Biochemist: The target is a nitroreductase family deazaflavin-dependent oxidoreductase from a Chloroflexota bacterium.

Target sequence: MVYKKPGMLTKKMNSFLGWLAARGIGPKRLVRLEHKGRTSGDVHTTAVNWTEHNGQRYLVSPRGETQWVRNVRADGGRAVLRRGGNAESVRLEDIPEERRAAIIKQYVGDYKIVKGEFGLEPDDSIEQYQGIAANHPTFQIHAQ

Starting minibinder: MENKELLEEFRFRMAMFEEGLEEFARRADKNPKERREYEEALDIFLDMRDEMDEFKKEVEKDQ

Structure prediction before any mutation:
């Protein structure tokens, strides 16, 4: 029996997405986020897409307080965004809940395949997005 | 997320992988040094496709 739990396949696919992104393959905003493990100190990788809102770049966590969210918060927002031969050191600024709605709406509009994680449609109101903002950590990307 | 919705997400991601592999194959054709990495990527893709096919069977069995 080679079948494994769907959670393992999800992780494998994300790892492969990051592997491709690190080699410059795939959509241009897909990057490999490299983040220090809060307990181990080891570098972990997660494939993420950044979104642009009012000329600034952001990361949004569709699944909430995941491992990468916890790791970057514990490491003062430090991380690396890797795409192809480019490695960008960044500081991820944690955006407070009341400022997230417009950013999350932009993110869902850019990446409609993940709208199920938010339970909303791209065209739903800003008030609806504010209603779920607490569940979706959002970070502004600052070049360092 | 329900298993049916998760299966649709997997299908979307696999389609993205196929596009990426086509791009990678073209690079490997023009740069032999990338051939081994392309073959590794293809092996990873095929393994994931097999796992997705097994998950699809579980989803269809459970309705």
């Amino acid at each position: 029996m080679v079948y494994k739990k769907p959670g393992m396949l999800t992780k494998k696919m994300n790892s492969f997405l990051g592997w491709l992104a690190a080699r410059g393959i795939g959509p241009k905003r897909l990057v490999r986020l490299e983040h220090k493990g809060r307990t181990s100190g080891d570098v972990h990788t997660t494939a993420v897409n950044w979104t642009e809102h009012n000329g600034q770049r952001y990361l949004v966590s569709p699944r909430g307080e995941t491992q990468w969210v916890r790791n970057v918060r514990a490491d003062g927002g430090r991380a690396v965004l890797r795409r192809g031969g480019n490695a960008e050191s960044v500081r991820l600024e944690d955006i407070p809940e009341e400022r997230r709605a417009a950013i999350i709406k932009q993110y869902v509009g850019d990446y409609k395949i993940v709208k199920g994680e938010f339970g909303l449609e791209p065209d739903d109101s800003i008030e609806q997005y504010q209603g779920i903002a607490a569940n979706h950590p959002t970070f502004q990307i600052h070049a360092q | 997320m329900e298993n049916k919705e998760l299966l649709e997400e997997f299908r979307f991601r696999m389609a993205m992988f196929e596009e990426g592999l086509e791009e990678f194959a073209r690079r490997a054709d023009k740069n032999p040094k990338e051939r081994r990495e392309y073959e590794e990527a293809l092996d990873i893709f095929l393994d994931m496709r097999d796992e997705m096919d097994e998950f699809k069977k579980e989803v269809e069995k459970d309705q």

Structural biologist: Every structure and binding outcome here is computed, not measured.

Biochemist: Take E9L first. Is that a stronger binder, a weaker one, or no change?

Structural biologist: Stronger, by prediction, so it becomes the parent, the design we build on. In the binder's first helix, Glu9 sits near the target's Glu117, two negative charges together. Leucine removes that pairing and rests against the target's Ile113, probably trading repulsion for hydrophobic contact.

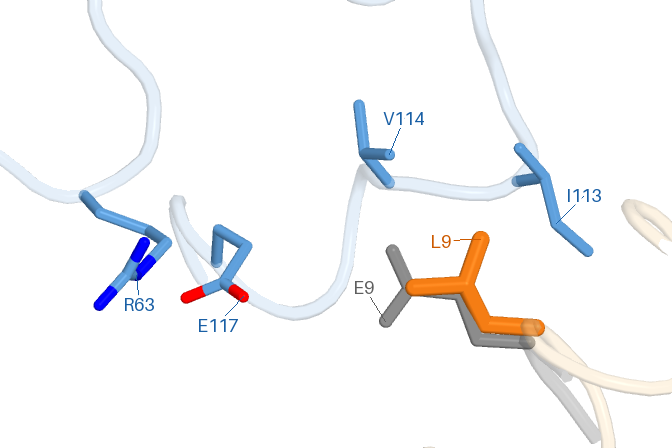
E9L near target Ile113, Val114 and Glu117, with the old side chain gray, the new one orange and target residues blue. These views use one predicted model apiece and draw its polar contacts as dashes; only those that persist from model to model count as bonds in the text.

Biochemist: If the binder carries E8K+E23S+E54P+E58M, does binding get stronger?

Structural biologist: No, it is predicted to weaken sharply, with no reliable placement on the target. The parent's Glu8, Glu23 and Glu58 lie against target Ile113, Ile25 and Tyr3, respectively. Position 54 hardly reaches the target, but proline could disrupt the second helix. No single edit can be blamed.

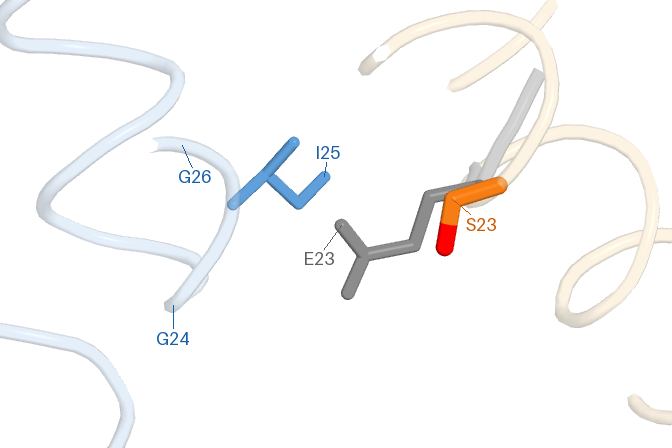
E23S, overlaid on the parent's pose, beside target Gly24, Ile25 and Gly26.

Biochemist: What does F10Q do?

Structural biologist: It erodes predicted binding. The binder's Phe10 covers target Pro6, Leu9, Thr10 and Met13. Glutamine hydrogen-bonds to Thr10 but keeps only the packing against Met13. One polar bond apparently cannot repay the lost nonpolar contact.

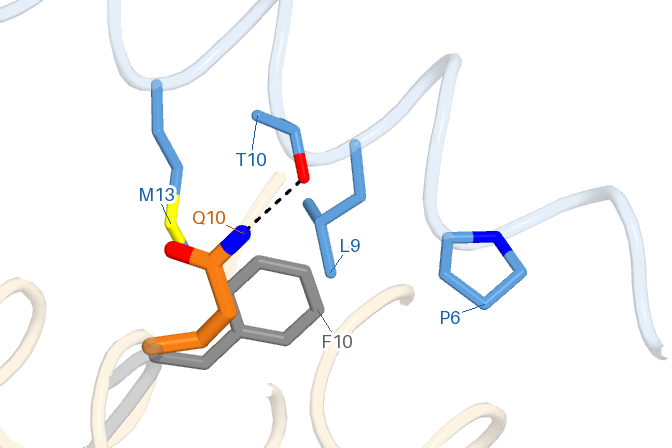
F10Q among target Pro6, Leu9, Thr10 and Met13.

Biochemist: How does F10H+F17Q+E37Y+E51P compare with the parent?

Structural biologist: It binds far more weakly in the model, which finds no convincing arrangement. The binder's Phe10 and Phe17 both become more polar, the latter facing target Met13, Phe16, Leu17 and Leu20. Glu37 and Glu51 give up the charges that pair with target Arg23 and Lys12, and proline enters a helix. Any of these could contribute.

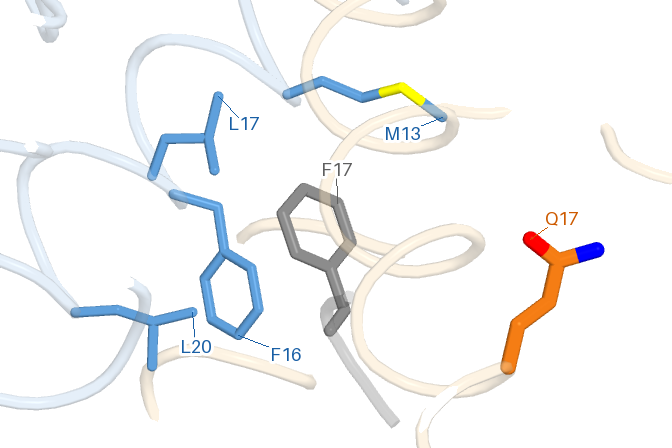
F17Q, overlaid on the parent's pose, with target Met13, Phe16, Leu17 and Leu20.

Biochemist: What is your best estimate for E37A: does it strengthen, weaken or preserve binding?

Structural biologist: Preserves it, by this estimate, so the parent stays. Position 37, in the second helix, loses its salt bridge to target Arg23 but still touches Trp19. The binder's Phe24 now meets Arg23. The bridge looks dispensable, perhaps because water competes for surface charges.

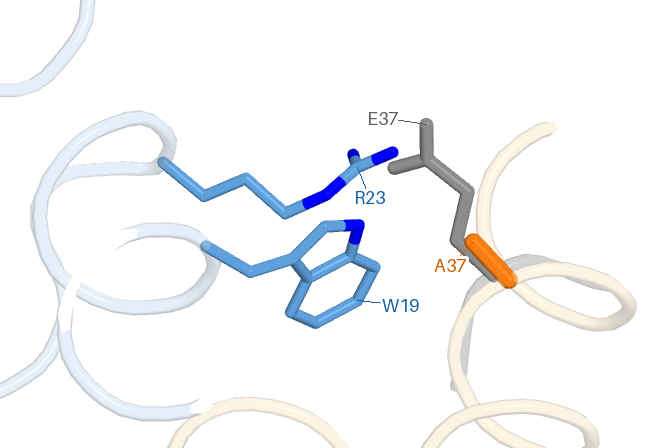
E37A beside target Trp19 and Arg23.

Biochemist: Does L6E+F17Q+R27Y+F55M compromise binding?

Structural biologist: Yes, severely in the prediction, and the binder's position becomes uncertain. The parent's Leu6 and Phe55 flank target Pro6, while Arg27 hydrogen-bonds to the backbone of target Arg23. F17Q again puts a polar amide against a hydrophobic patch, which makes it a suspect, though it is not isolated.

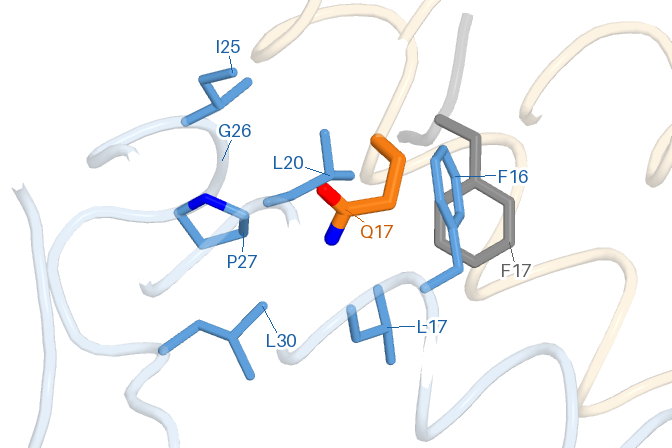
F17Q with target Phe16, Leu17, Leu20, Ile25 and Pro27.

Biochemist: Which bin for E5D: stronger, weaker or no change?

Structural biologist: No predicted change, and we keep the parent. The binder's Glu5 only grazes target Gly116, and the shorter aspartate has no lasting contact. There seems little to lose here.

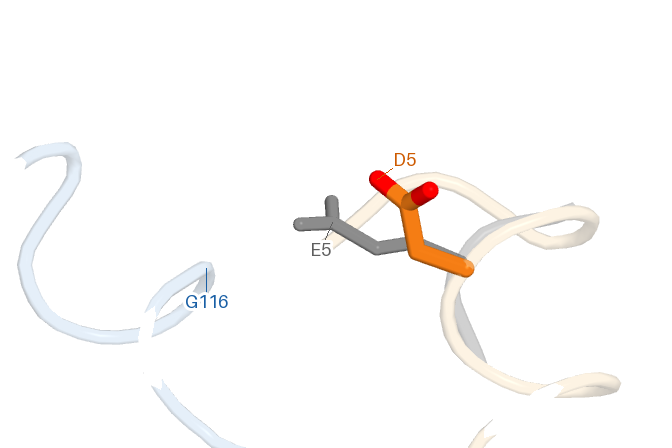
E5D near target Gly116.

Biochemist: Would F17M make binding stronger?

Structural biologist: Yes, the model says so, and this is the new parent. The binder's Met17 keeps target Met13, Phe16 and Leu17 while releasing Leu20. A flexible hydrophobic chain may fit better than a rigid ring. Elsewhere, binder Glu8 gains a hydrogen bond to the target's Gly116 backbone, while binder Leu9 leaves Ile113 and Asp47 loses its bridge to target Lys12. The contacts alone don't settle the cause.

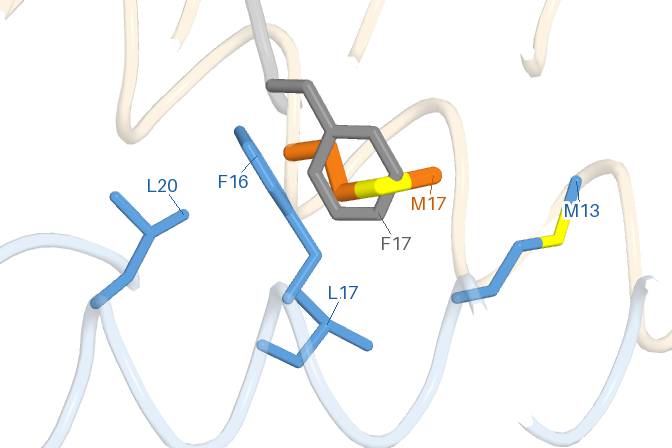
F17M against target Met13, Phe16, Leu17 and Leu20.

Biochemist: Briefly, how does I44E change things?

Structural biologist: It leaves predicted binding as is, and isn't adopted. Both isoleucine and glutamate at this second-helix position touch target Phe16. Presumably glutamate's carbon stem supplies the contact while its charge stays in water.

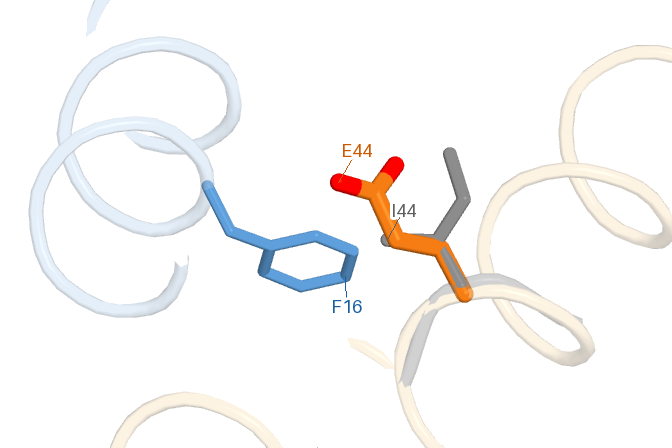
I44E beside target Phe16.

Biochemist: Describe how the R27K variant binds relative to the parent.

Structural biologist: About equally, as modelled, so arginine stays. In this parent, Arg27 hydrogen-bonds to the target's Gly24 backbone and leans on Ile25. Lysine merely brushes both, suggesting those contacts contribute little.

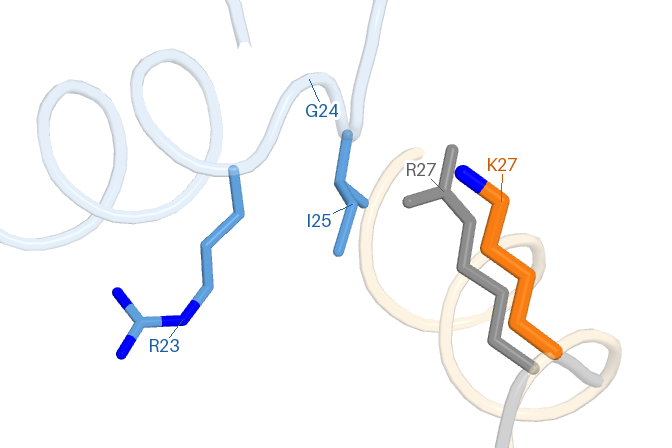
R27K near target Arg23, Gly24 and Ile25.

Biochemist: Your estimate for M16L: strengthened, weakened or preserved?

Structural biologist: Preserved, by prediction, and the parent stands. The binder's Met16 touches target Leu17 and Pro27, and leucine keeps only Pro27. Meanwhile, binder Leu9 picks up target Ile113 and Val114, and the bond to Gly116 goes. A similarly sized aliphatic side chain seems to serve.

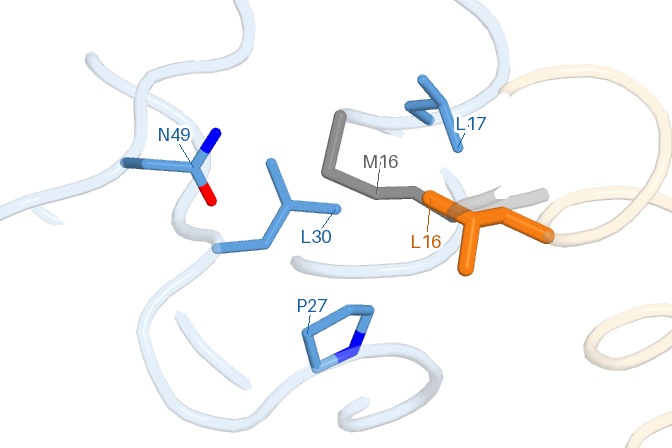
M16L among target Leu17, Pro27, Leu30 and Asn49.

Biochemist: Does M16F compromise binding?

Structural biologist: Yes, the predicted loss is large. Phenylalanine also keeps target Pro27 and loses Leu17, and the contacts lost elsewhere match those with leucine, so they don't explain the difference. My inference is that the bulky, rigid ring fits this site poorly.

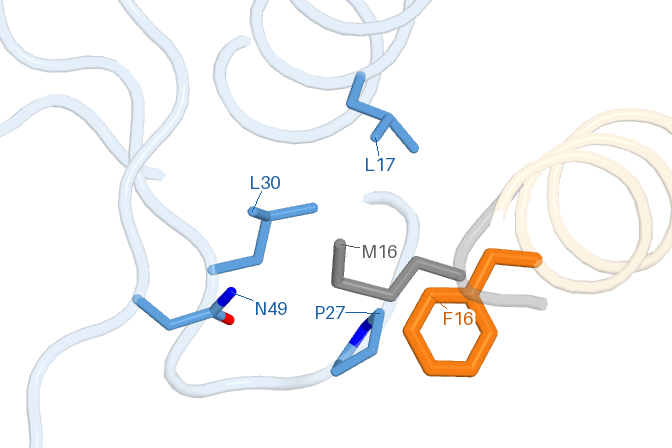
M16F among target Leu17, Pro27, Leu30 and Asn49.

Biochemist: Sort F12A+R13N+E19I+A41F for me: stronger, weaker or unchanged?

Structural biologist: Weaker, as computed. The binder's Phe12 spans target Tyr111, Ile113 and Val114, whereas alanine reaches only Ile113. Binder Arg13 hydrogen-bonds to target Thr10 and lies along Met13, Asn14 and Leu17; asparagine retains just Met13. Binder Ile19 keeps target Pro27, and Phe41 adds target Leu20. The losses may outweigh that addition, but the edits can't be separated.

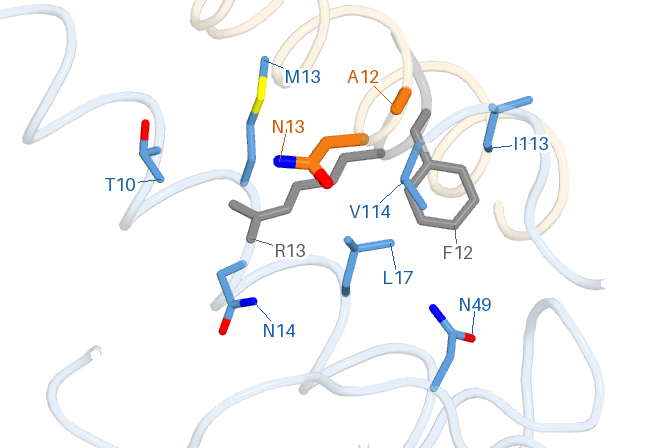
R13N and F12A with target Thr10, Met13, Asn14, Leu17, Ile113 and Val114.

Biochemist: If the binder carries F12S alone, does it bind more strongly?

Structural biologist: No, it is expected to weaken instead. Serine holds on to target Ile113 but loses Tyr111 and Val114. In this parent, a small polar residue probably covers that nonpolar patch too poorly.

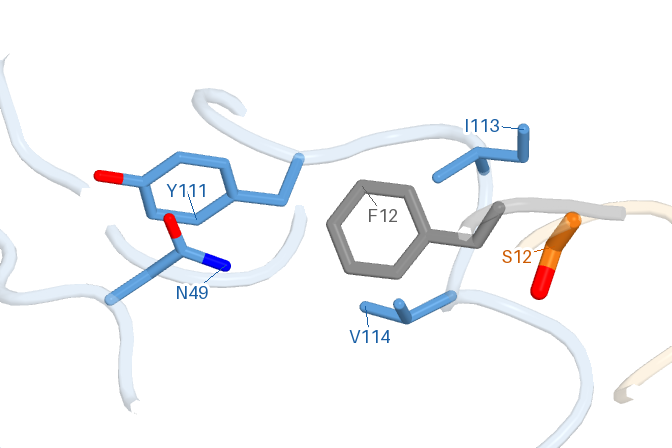
F12S near target Tyr111, Ile113 and Val114.

Biochemist: What does F10Y+R13N+M16I+I44E do to binding?

Structural biologist: It boosts predicted binding, and all four edits pass into the new parent. The binder's Tyr10 still lies against target Leu9, Thr10 and Met13, and adds hydrogen bonds to Thr10 and the Pro6 backbone. Binder Asn13 gives up arginine's bonds to Thr10 and touches only target Leu17. Ile16 keeps target Leu17 and Pro27, Glu44 scarcely reaches target Phe16, and binder Leu9 regains Ile113. Tyrosine plausibly offers the polar bonding of glutamine with the packing of a ring, but the credit belongs to the set.

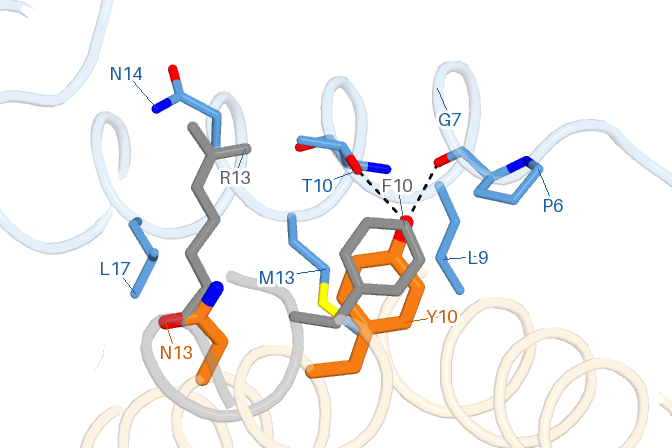
F10Y and R13N with target Pro6, Leu9, Thr10, Met13, Asn14 and Leu17.

Biochemist: How does D53L bind compared with that parent?

Structural biologist: Much the same in the model, so it isn't kept. Neither aspartate nor leucine at this second-helix position holds any contact with the target, so the added hydrophobic surface has no partner there.

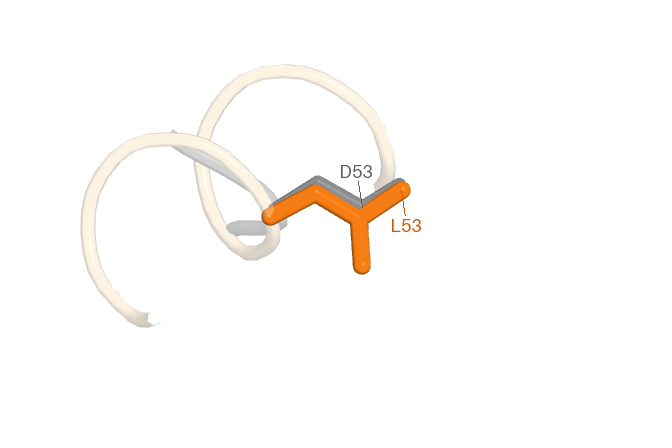
D53L, with no target residue close enough to draw.

Biochemist: Would you estimate that E40K strengthens, weakens or preserves binding?

Structural biologist: Preserves it, by this estimate, leaving the parent in place. Position 40 in the second helix makes no stable target contact with either charge, which probably explains why the reversal is tolerated.

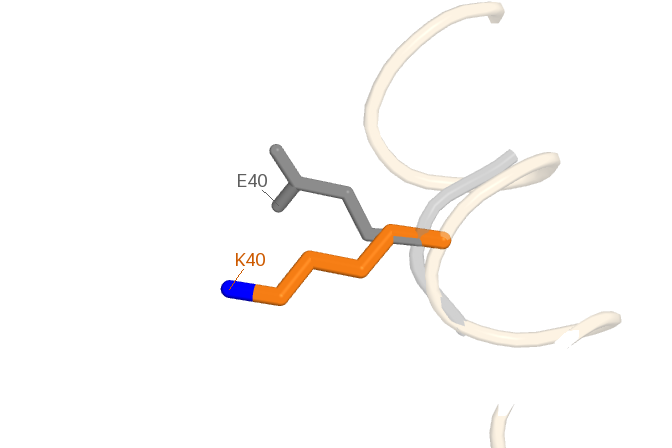
E40K, with no target residue within drawing range.

Biochemist: Does Y10L+F12A+N13M+D29Q compromise binding?

Structural biologist: No, it roughly matches the parent in the prediction and doesn't replace it. The binder's Leu10 loses tyrosine's hydrogen bonds but stays on target Thr10 and Met13. Binder Met13 stretches across target Met13, Asn14 and Leu17, possibly compensating. Here binder Phe12 touches only target Ile113, which alanine retains, so the ring's value seems to depend on context. Position 29 stays clear of the target.

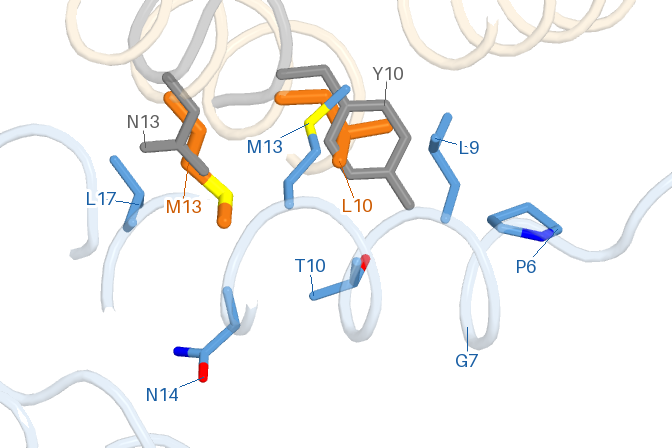
Y10L and N13M with target Pro6, Leu9, Thr10, Met13, Asn14 and Leu17.

Biochemist: And E39Y: stronger, weaker or no change?

Structural biologist: No predicted change, so the parent remains. Neither side chain at this second-helix position engages the target. The binder's Glu51 loses a salt bridge to target Lys4, at no apparent cost.

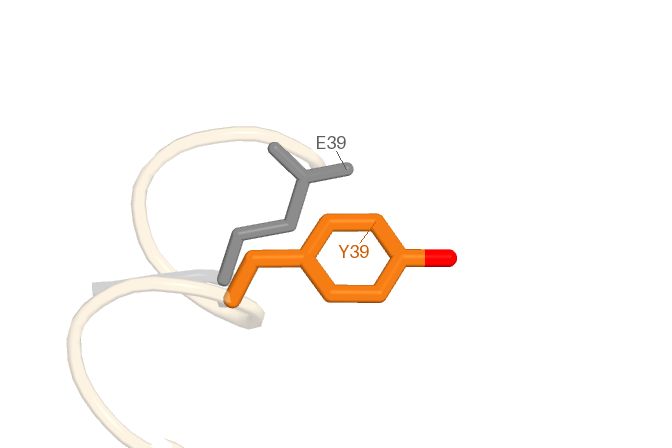
E39Y, with no target residue near enough to show.

Biochemist: Which design is best overall?

Structural biologist: The one carrying E9L+F10Y+R13N+M16I+F17M+I44E. It is predicted to bind far better than the starting design, with a confidently modelled interface.

Its sequence is: MENKELLELYRFNMAIMEEGLEEFARRADKNPKERREYEEALDEFLDMRDEMDEFKKEVEKDQ

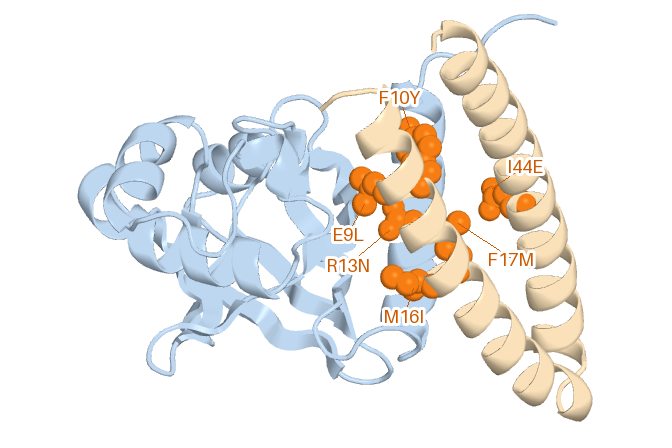
The final complex, target pale blue and binder pale orange, with side chains that differ from the start as orange spheres.

Biochemist: So what does this target want from a binder?

Structural biologist: The predictions favor hydrophobic cover for the target's helical face at Leu9, Met13, Phe16, Leu17 and Trp19. Binder positions 10 and 17 are central. At 10 they favor a side chain with nonpolar bulk, with hydrogen-bonding tyrosine in the best design, and at 17 methionine over phenylalanine. The binder's Met14, Phe24, Ala41 and Met48 complete that cover, though none is tested alone.

Beside target Pro27, position 16 suits methionine, leucine or isoleucine. Near target Ile113 and Glu117, position 9 prefers leucine to a negative charge, and phenylalanine is the safer choice at 12. The binder's Asp47 and Glu51 pair with target Lys12, but their individual worth is unknown, while the bridge to Arg23 looks optional. Positions 5, 27, 39, 40, 44 and 53 tolerate the edits tried.

The predictions argue against glutamine at 10, serine at 12 and phenylalanine at 16. Glutamine at 17 and prolines in the second helix also look risky, though that evidence comes only from combined edits.